Reading one interface through its mutants: a small binder against a phosphatase

The target is phosphatidylglycerophosphatase and protein-tyrosine phosphatase 1, and the sequence used here may be one domain of it.

Target sequence: MAATALLEAGLARVLFYPTLLYTLFRGKVPGRAHRDWYHRIDPTVLLGALPLRSLTRQLVQDENVRGVITMNEEYETRFLCNSSQEWKRLGVEQLRLSTVDMTGIPTLDNLQKGVQFALKYQSLGQCVYVHCKAGRSRSATMVAAYLIQVHKWSPEEAVRAIAKIRSYIHIRPGQLDVLKEFHKQITARATKDGTFVISKT

Starting binder, 76 residues: QPLRHSDEEVLRAFDRYERILDRHGPEAAYRYLLRFFGGSLRGIERYFYRFFRRNPTPETRQIERAFRRFFRAARQ

Predicted starting complex, target first:
């Protein structure tokens, strides 16, 4: 791992709890625009911050969540969230697609895995909670990839659609770049199969 | 920068942290926050222990337990 990447990973770890607390009270401060912990993006997918154990009943029972996509590294969830086994005992499958906080960019392979996971639950009429620390960057990128797949939207259209619902998402340039690569891959595959070209006319 | 900060001052500092992160990268952003809190992790720790005492909710209690584990481990 390059020295710059090690430094950035170390900084993300040091700042994890301060920035998590900022997320918590920024959303609750009177006199500032309200920021909900999570939002429903479509009939299948919710986008949000860390699913603290106190949210479990609401996600499982009220939102019909049966899948969780966790973009966090393990240290971020270890003391605050249900483990994979705890989720499983509740009837919830967890997919971890670990991505470094602050600077991390989901890989194309991880975006594809997350999309296939979400499509599985879509076909079952069940919901997926997609999250990172704050529900603004890593997980928003993952949800955007899902919307690109489902709606055949451009990356910009997908990001805009999420922002209409959760206005404080923050897609970084590197994350937008991987969404553009994902879209190219989907478009190229659809053009070869004849599906995507027809829908673009 | 002040040794003790109001909650609003801290929130504004994190807003600026995010702008620095976007424009200058994570090292510059880290240095800014560290300076804001008095140059050490102890400044950060003291602020958040005061915050937890003033804001006892189920969420803040859960995060406080994890926070104590993190700082206790860092001192060993």
């Amino acid at each position: 791992m390059a020295a710059t990447a090690l430094l950035e990973a170390g900084l993300a770890r040091v700042l994890f709890y301060p920035t998590l607390l900022y997320t918590l009270f920024r959303g609750k401060v009177p006199g500032r625009a309200h920021r909900d912990w999570y939002h429903r993006i479509d009939p299948t997918v919710l986008l949000g911050a860390l699913p603290l154990r106190s949210l479990t009943r609401q996600l499982v029972q009220d939102e019909n969540v049966r899948g969780v996509i966790t973009m966090n590294e393990e240290y971020e969830t270890r003391f605050l969230c249900n483990s994979s086994q705890e989720w499983k005992r509740l009837g919830v499958e967890q997919l971890r697609l670990s991505t470094v906080d602050m600077t991390g960019i989901p890989t194309l392979d991880n975006l594809q895995k997350g999309v296939q996971f979400a499509l599985k639950y879509q076909s079952l009429g069940q919901c997926v909670y997609v999250h990172c620390k704050a529900g603004r960057s890593r997980s928003a990128t993952m949800v955007a990839a899902y919307l690109i797949q489902v709606h055949k939207w451009s990356p910009e259209e997908a990001v805009r659609a999420i922002a209409k619902i959760r206005s404080y998402i923050h897609i970084r340039p590197g994350q937008l770049d991987v969404l553009k690569e994902f879209h190219k891959q989907i478009t190229a595959r659809a053009t070869k199969d004849g599906t995507f070209v027809i829908s673009k006319t | 920068q002040p040794l003790r900060h109001s909650d609003e001052e801290v929130l504004r500092a994190f807003d600026r942290y995010e702008r620095i992160l976007d424009r200058h990268g994570p090292e510059a952003a880290y240095r800014y926050l560290l300076r804001f809190f008095g140059g050490s992790l102890r400044g950060i720790e003291r602020y958040f222990y005061r915050f937890f005492r003033r804001n006892p909710t189920p969420e803040t209690r859960q995060i406080e337990r994890a926070f104590r584990r993190f700082f206790r481990a860092a001192r060993q």

Every structure and every binding outcome below was computed from predicted interfaces, and none of it has been measured in the lab.

The first mutant carried a substitution near the end of the binder's fourth helix, Phe70 to Arg. It was predicted to stick to the target better than the starting design, so it became the best design so far. Phe70 had touched only the target's Tyr17. Arg70 kept that contact and added Phe79 and Arg13, even though Arg13 carries the same charge. A likely reason is reach: arginine's long chain can lie against two aromatic rings at once, which may outweigh some repulsion.

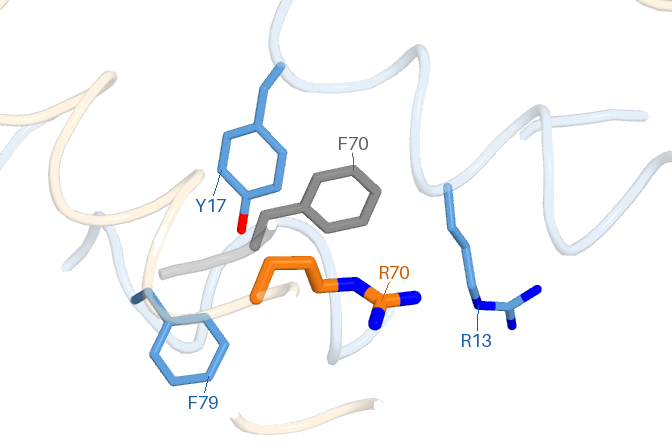
Phe70 to Arg on the binder, with the old side chain in gray, the new one in orange, and the target's Arg13, Tyr17 and Phe79 in blue. Here and below, any dashes link polar atoms that lie close in one sampled model; some don't hold up in repeat predictions, and the text doesn't count them.

The next mutant combined two substitutions, Asp22 to Leu in the first helix and Tyr30 to Asp in the second. Predicted binding dropped, and the Arg70 design stayed the best so far. Asp22 had formed a salt bridge with the target's Arg136, and its backbone had hydrogen-bonded to His170. Leu22 still touched His170 but lost both of those bonds. Tyr30 had rested against Leu11, Ala12 and Leu15 of the target, and Asp30 kept only the two leucines. Losing a charge pair and placing a charge among greasy side chains could each hurt, but the pair was tried together, so the blame can't be divided.

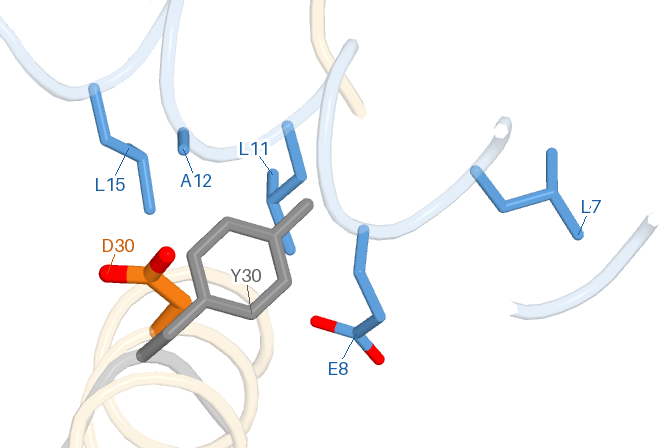
Tyr30 to Asp on the binder, beside the target's Leu7, Glu8, Leu11, Ala12 and Leu15.

Then came Phe14 to Tyr, in the middle of the first helix. For this mutant we'd expect binding to be on par with the best design so far, which was kept. Phe14 had nestled against the target's Pro18, Thr19 and Tyr22. Tyr14 held on to Tyr22 and used its side chain to hydrogen-bond to the backbone of Pro18. The whole binder also shifted, losing a salt bridge between its Glu18 and the target's Arg35 while gaining contacts with Phe25. The new polar bond may simply have been offset by what was lost.

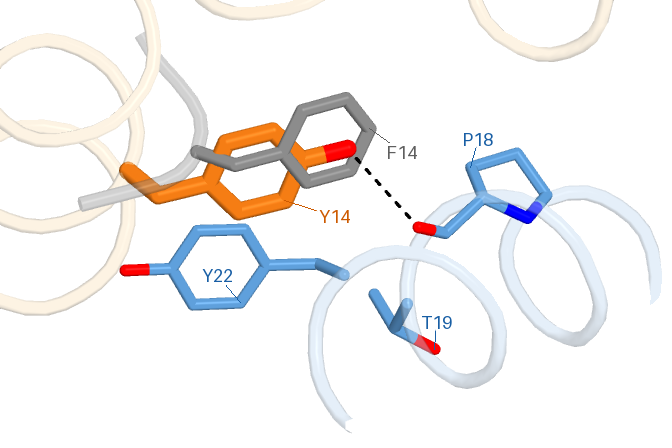
Phe14 to Tyr on the binder, with the target's Pro18, Thr19 and Tyr22.

Another double mutant paired Glu18 to Tyr, in the first helix, with Arg70 back to Phe. It appeared, by prediction, to bind the target less tightly, so neither substitution was carried forward. Glu18 had made salt bridges with two target arginines, Arg35 and Arg136, and had also touched Tyr22. Tyr18 kept only Tyr22. Phe70 still met Arg13 and Tyr17, and picked up Val14, but gave up Phe79. An uncharged ring cannot pair with arginines, which probably mattered, though the reversal at position 70 may have contributed too.

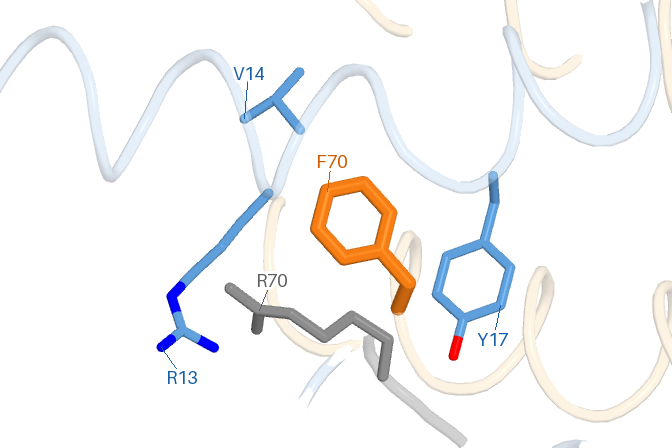
Arg70 to Phe on the binder, with the old binder laid onto the new pose and the target's Arg13, Val14 and Tyr17 shown.

Position 18 was next changed by itself, Glu18 to Gln. This mutant was predicted to stick to the target far worse than the best design so far, which stayed in place. Gln18 is nearly the same size as the glutamate and still hydrogen-bonded to Arg35 and touched Arg136, but both salt bridges were gone. Since little but the charge changed, the negative charge itself is the most likely thing missed.

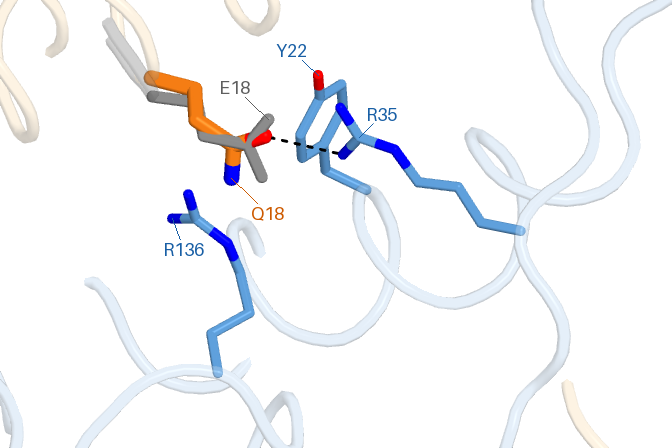
Glu18 to Gln on the binder, with the target's Tyr22, Arg35 and Arg136.

Glu27 to Gln came next, at the start of the second helix. Predicted binding stayed level, and the best design so far was unchanged. Glu27 had sat close to the target's Glu8, two negative charges side by side. Gln27 removed that clash and hydrogen-bonded to Glu8 instead. On paper this looks like an improvement, and the contacts don't explain why it brought no predicted gain.

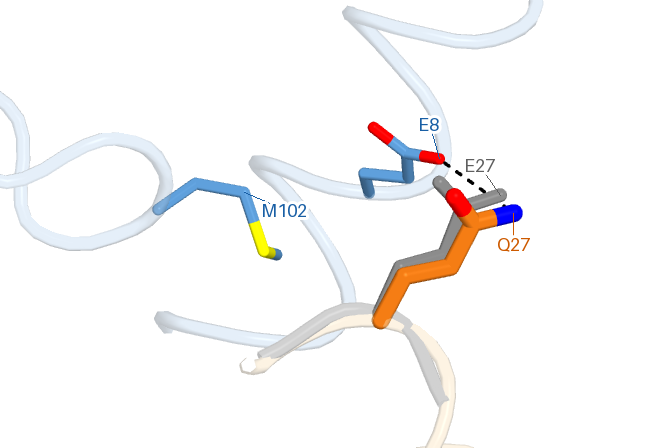
Glu27 to Gln on the binder, near the target's Glu8 and Met102.

The following mutant joined Glu27 to Ala with Phe52 to Ile, the latter in the third helix. For it we'd expect binding to be stronger than that of the best design so far, and both substitutions were carried forward. Ala27 no longer crowded Glu8 and made only a faint contact with the target's Leu11. Ile52 touched Leu21, just as Phe52 had. Relief from the like charges is one possible reason, but Gln27 offered that too without a gain, so the source of the improvement remains open.

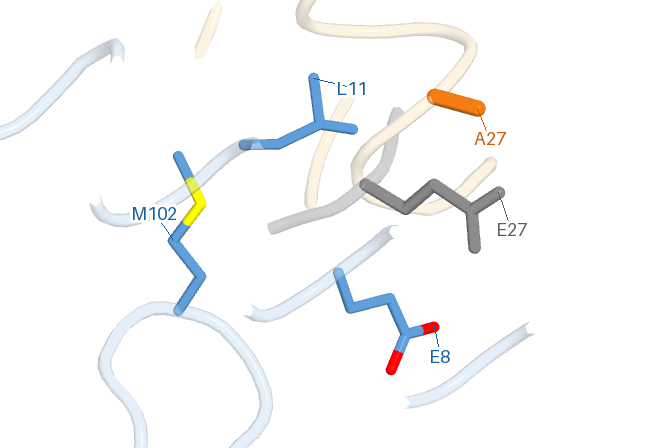
Glu27 to Ala on the binder, near the target's Glu8, Leu11 and Met102.

Arg70 to Tyr returned to the end of the fourth helix. This mutant appeared, by prediction, to bind the target far less tightly, and Arg70 was kept. Arg70 had been touching Tyr17 and Phe79. Tyr70 stayed on Tyr17 and its side chain hydrogen-bonded to the backbone of Arg13, but it lost Phe79. The shorter reach fits the drop, although its size seems large for one lost contact.

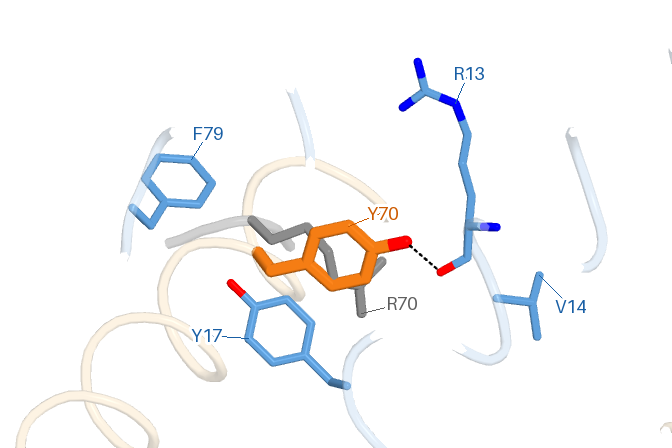
Arg70 to Tyr on the binder, with the target's Arg13, Val14, Tyr17 and Phe79.

Two glutamates were then shortened together: Glu8 to Asp, at the start of the first helix, and Glu59 to Asp, in the fourth. The double mutant was predicted to stick to the target worse than the best design so far, which was retained. Glu8 had formed a salt bridge with the target's Arg32, and Asp8 made no steady contact at all. Asp59 kept its neighbors Leu24 and Leu52 and gained a salt bridge with Lys28. The binder also shifted in its site. The shorter acid at position 8 may fall short of Arg32, but the two changes were not separated.

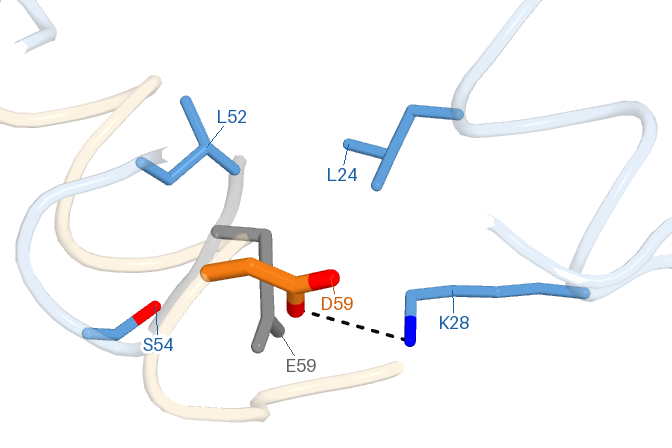
Glu59 to Asp on the binder, with the target's Leu24, Lys28, Leu52 and Ser54.

Glu8 was also changed alone, to Trp. Predicted binding dropped by a large margin, and Glu8 stayed. Trp8 rested against the target's Val29, but the salt bridge with Arg32 was gone. A big neutral ring cannot replace a charge facing an arginine, which is the plainest reading of the result.

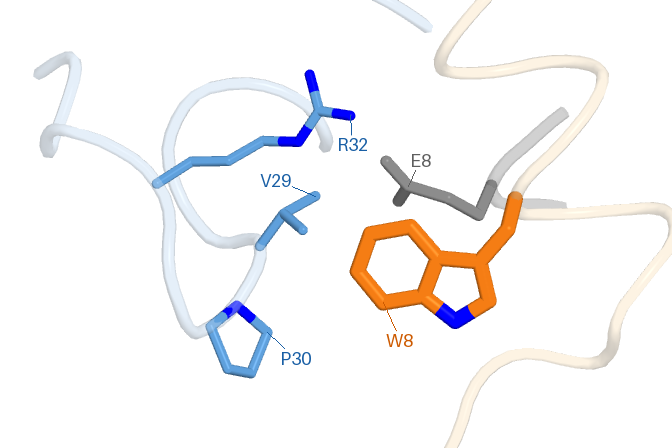
Glu8 to Trp on the binder, with the target's Val29, Pro30 and Arg32.

Phe14 to Met revisited the middle of the first helix. For this mutant we'd expect binding to be about on par with the best design so far, which was kept. Phe14 had touched Pro18, Thr19 and Tyr22 of the target, and Met14 kept the last two. Methionine is also sizeable and greasy, so it probably fills much of the same space.

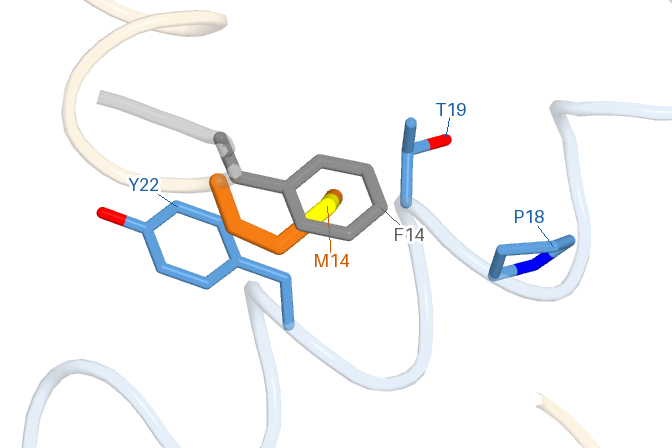
Phe14 to Met on the binder, with the target's Pro18, Thr19 and Tyr22.

Leu34 to Phe fell in the second helix, at a position that had made no steady contact with the target. With it, the binder appeared, by prediction, to bind the target more tightly, and this mutant became the best design so far. Phe34 reached the target's Leu11. A larger greasy side chain meeting a leucine is a sensible source for the gain, though some contacts also rearranged in the fourth helix.

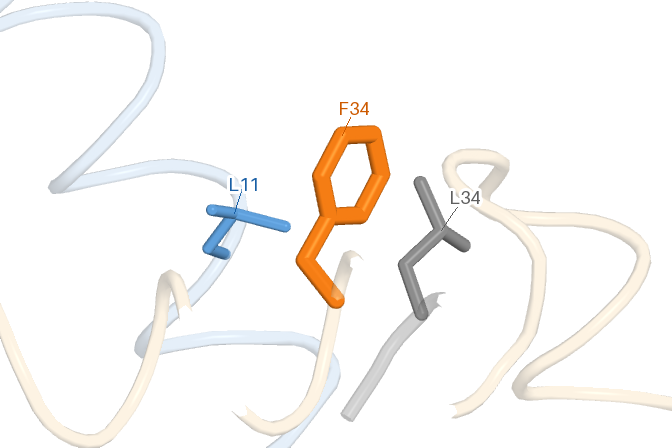
Leu34 to Phe on the binder, with the target's Leu11.

The next mutant added two lysines, Glu18 to Lys and Gly25 to Lys, the second in the loop between the first two helices. It was predicted to stick to the target far worse than the best design so far, which did not change. Lys18 lost both salt bridges with Arg35 and Arg136, hydrogen-bonding to Thr23 and touching Met102 instead. Gly25 had only brushed Arg172, and Lys25 made no steady contact. Placing positive charge in a region rich in arginines likely hurt, but the two lysines weren't tested apart.

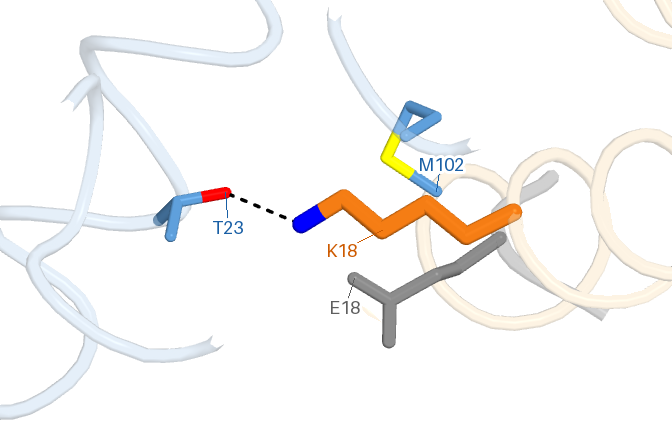
Glu18 to Lys on the binder, with the old binder laid onto the new pose and the target's Thr23 and Met102 shown.

Phe48 to Leu changed the third helix. Predicted binding stayed about level, and the best design so far was kept. Leu48 touched the same three target residues as Phe48: Tyr17, Pro18 and Leu21. Both side chains are greasy, and either seems able to serve here.

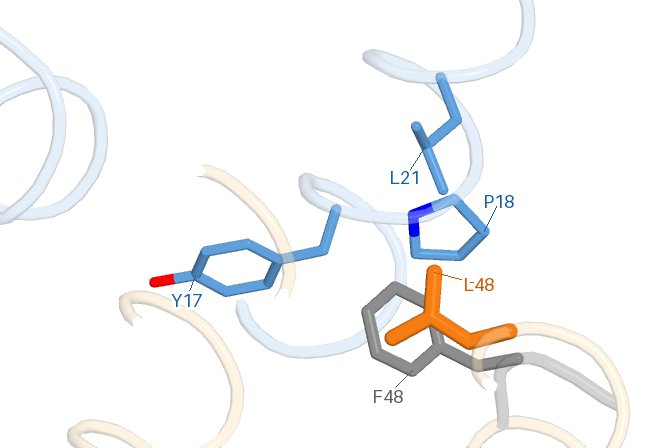
Phe48 to Leu on the binder, with the target's Tyr17, Pro18 and Leu21.

Glu18 to Ser was paired with Phe67 to Trp in the fourth helix. For this mutant we'd expect binding to be far weaker than that of the best design so far, which stayed. Ser18 lost both salt bridges and only grazed Arg136. Trp67 kept Tyr17 and gained Pro18 and Leu21, yet these extra contacts did not rescue the design. The lost charge is a likely cause, though Trp67 may also have played a part.

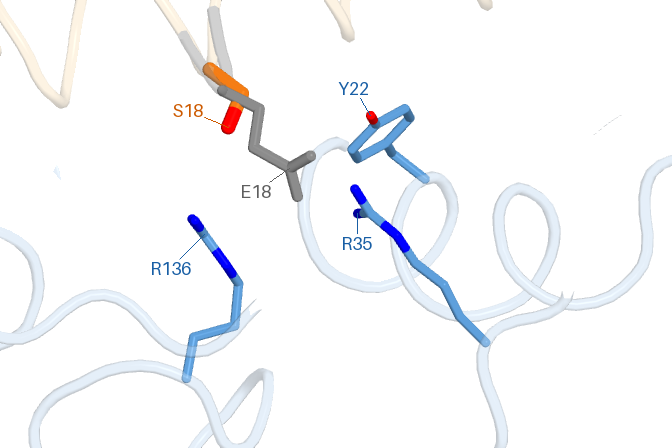
Glu18 to Ser on the binder, with the target's Tyr22, Arg35 and Arg136.

Gly25 to Gln tested the loop alone. The mutant appeared, by prediction, to bind the target about as tightly as the best design so far, which was kept. Gln25 lost the faint contact with Arg172 and made no steady one of its own. With so little at stake on either side, a level result is unsurprising.

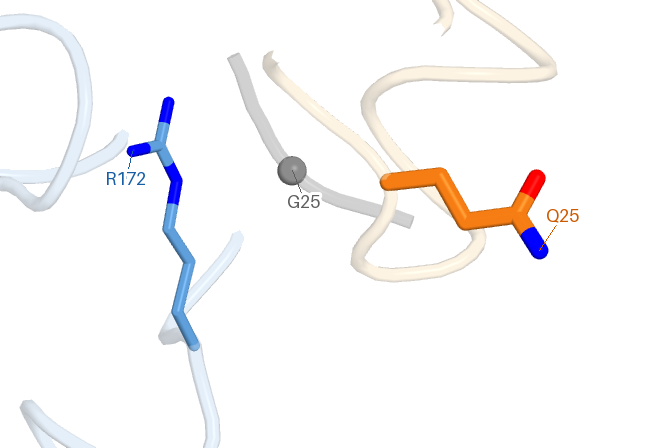
Gly25 to Gln on the binder, near the target's Arg172.

Finally, Glu18 to Phe was tried alone. It was predicted to stick to the target far worse than the best design so far, which therefore stood. Phe18 touched Thr19 and Tyr22, but the salt bridges with Arg35 and Arg136 were lost. Greasy contact evidently did not make up for the missing charge in the prediction.

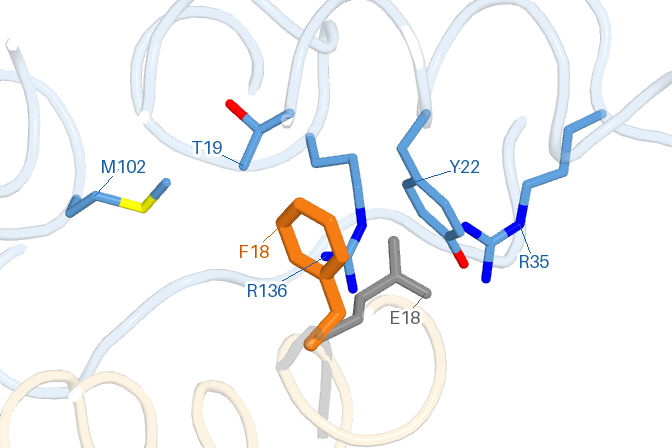
Glu18 to Phe on the binder, with the target's Thr19, Tyr22, Arg35, Met102 and Arg136.

The best design overall is therefore the one that carries Phe70 to Arg, Glu27 to Ala, Phe52 to Ile and Leu34 to Phe. It is predicted to bind far better than the starting design.

Final binder: QPLRHSDEEVLRAFDRYERILDRHGPAAAYRYLFRFFGGSLRGIERYFYRFIRRNPTPETRQIERAFRRRFRAARQ

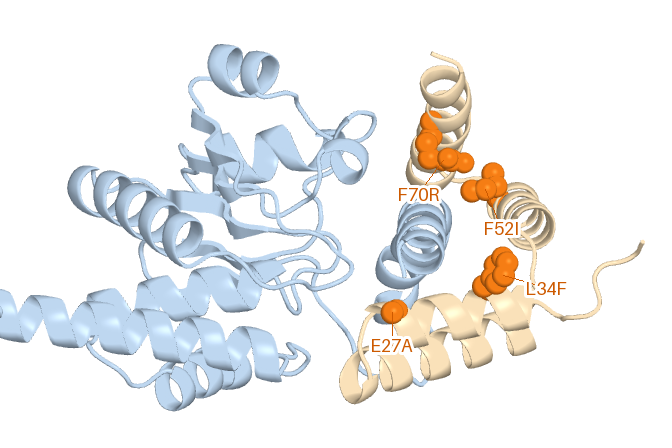
The whole final complex, with the target in pale blue, the binder in pale orange, and the side chains that differ from the start as orange spheres.

What does this target want from a binder? Above all, the predictions favor acids facing its arginines. Glu18, opposite Arg35 and Arg136, is the clearest case: Gln and Phe each cost a great deal alone, and Tyr, Lys and Ser all appeared in weaker double mutants. Glu8, opposite Arg32, should also stay, since Trp was far worse and Asp did poorly alongside another change. Asp22, which pairs with Arg136, is worth keeping, though it was only tested together with Tyr30.

The predictions also favor greasy side chains against the target's first helix, around Leu11, Tyr17, Pro18 and Leu21. The exact shape is often flexible: Phe, Tyr and Met were level at position 14, as were Phe and Leu at position 48. Phe at position 34 helped by reaching Leu11. At position 70, a long arginine beside Tyr17 did better than Phe at the outset and far better than Tyr later on.

Near the target's Glu8, Ala27 sits in the best design, but its benefit was never separated from that of Ile52. The loop at Gly25 tolerates Gln and offers little to gain. The things to avoid are neutral or positive side chains at position 18, and trading a salt bridge for extra greasy contact.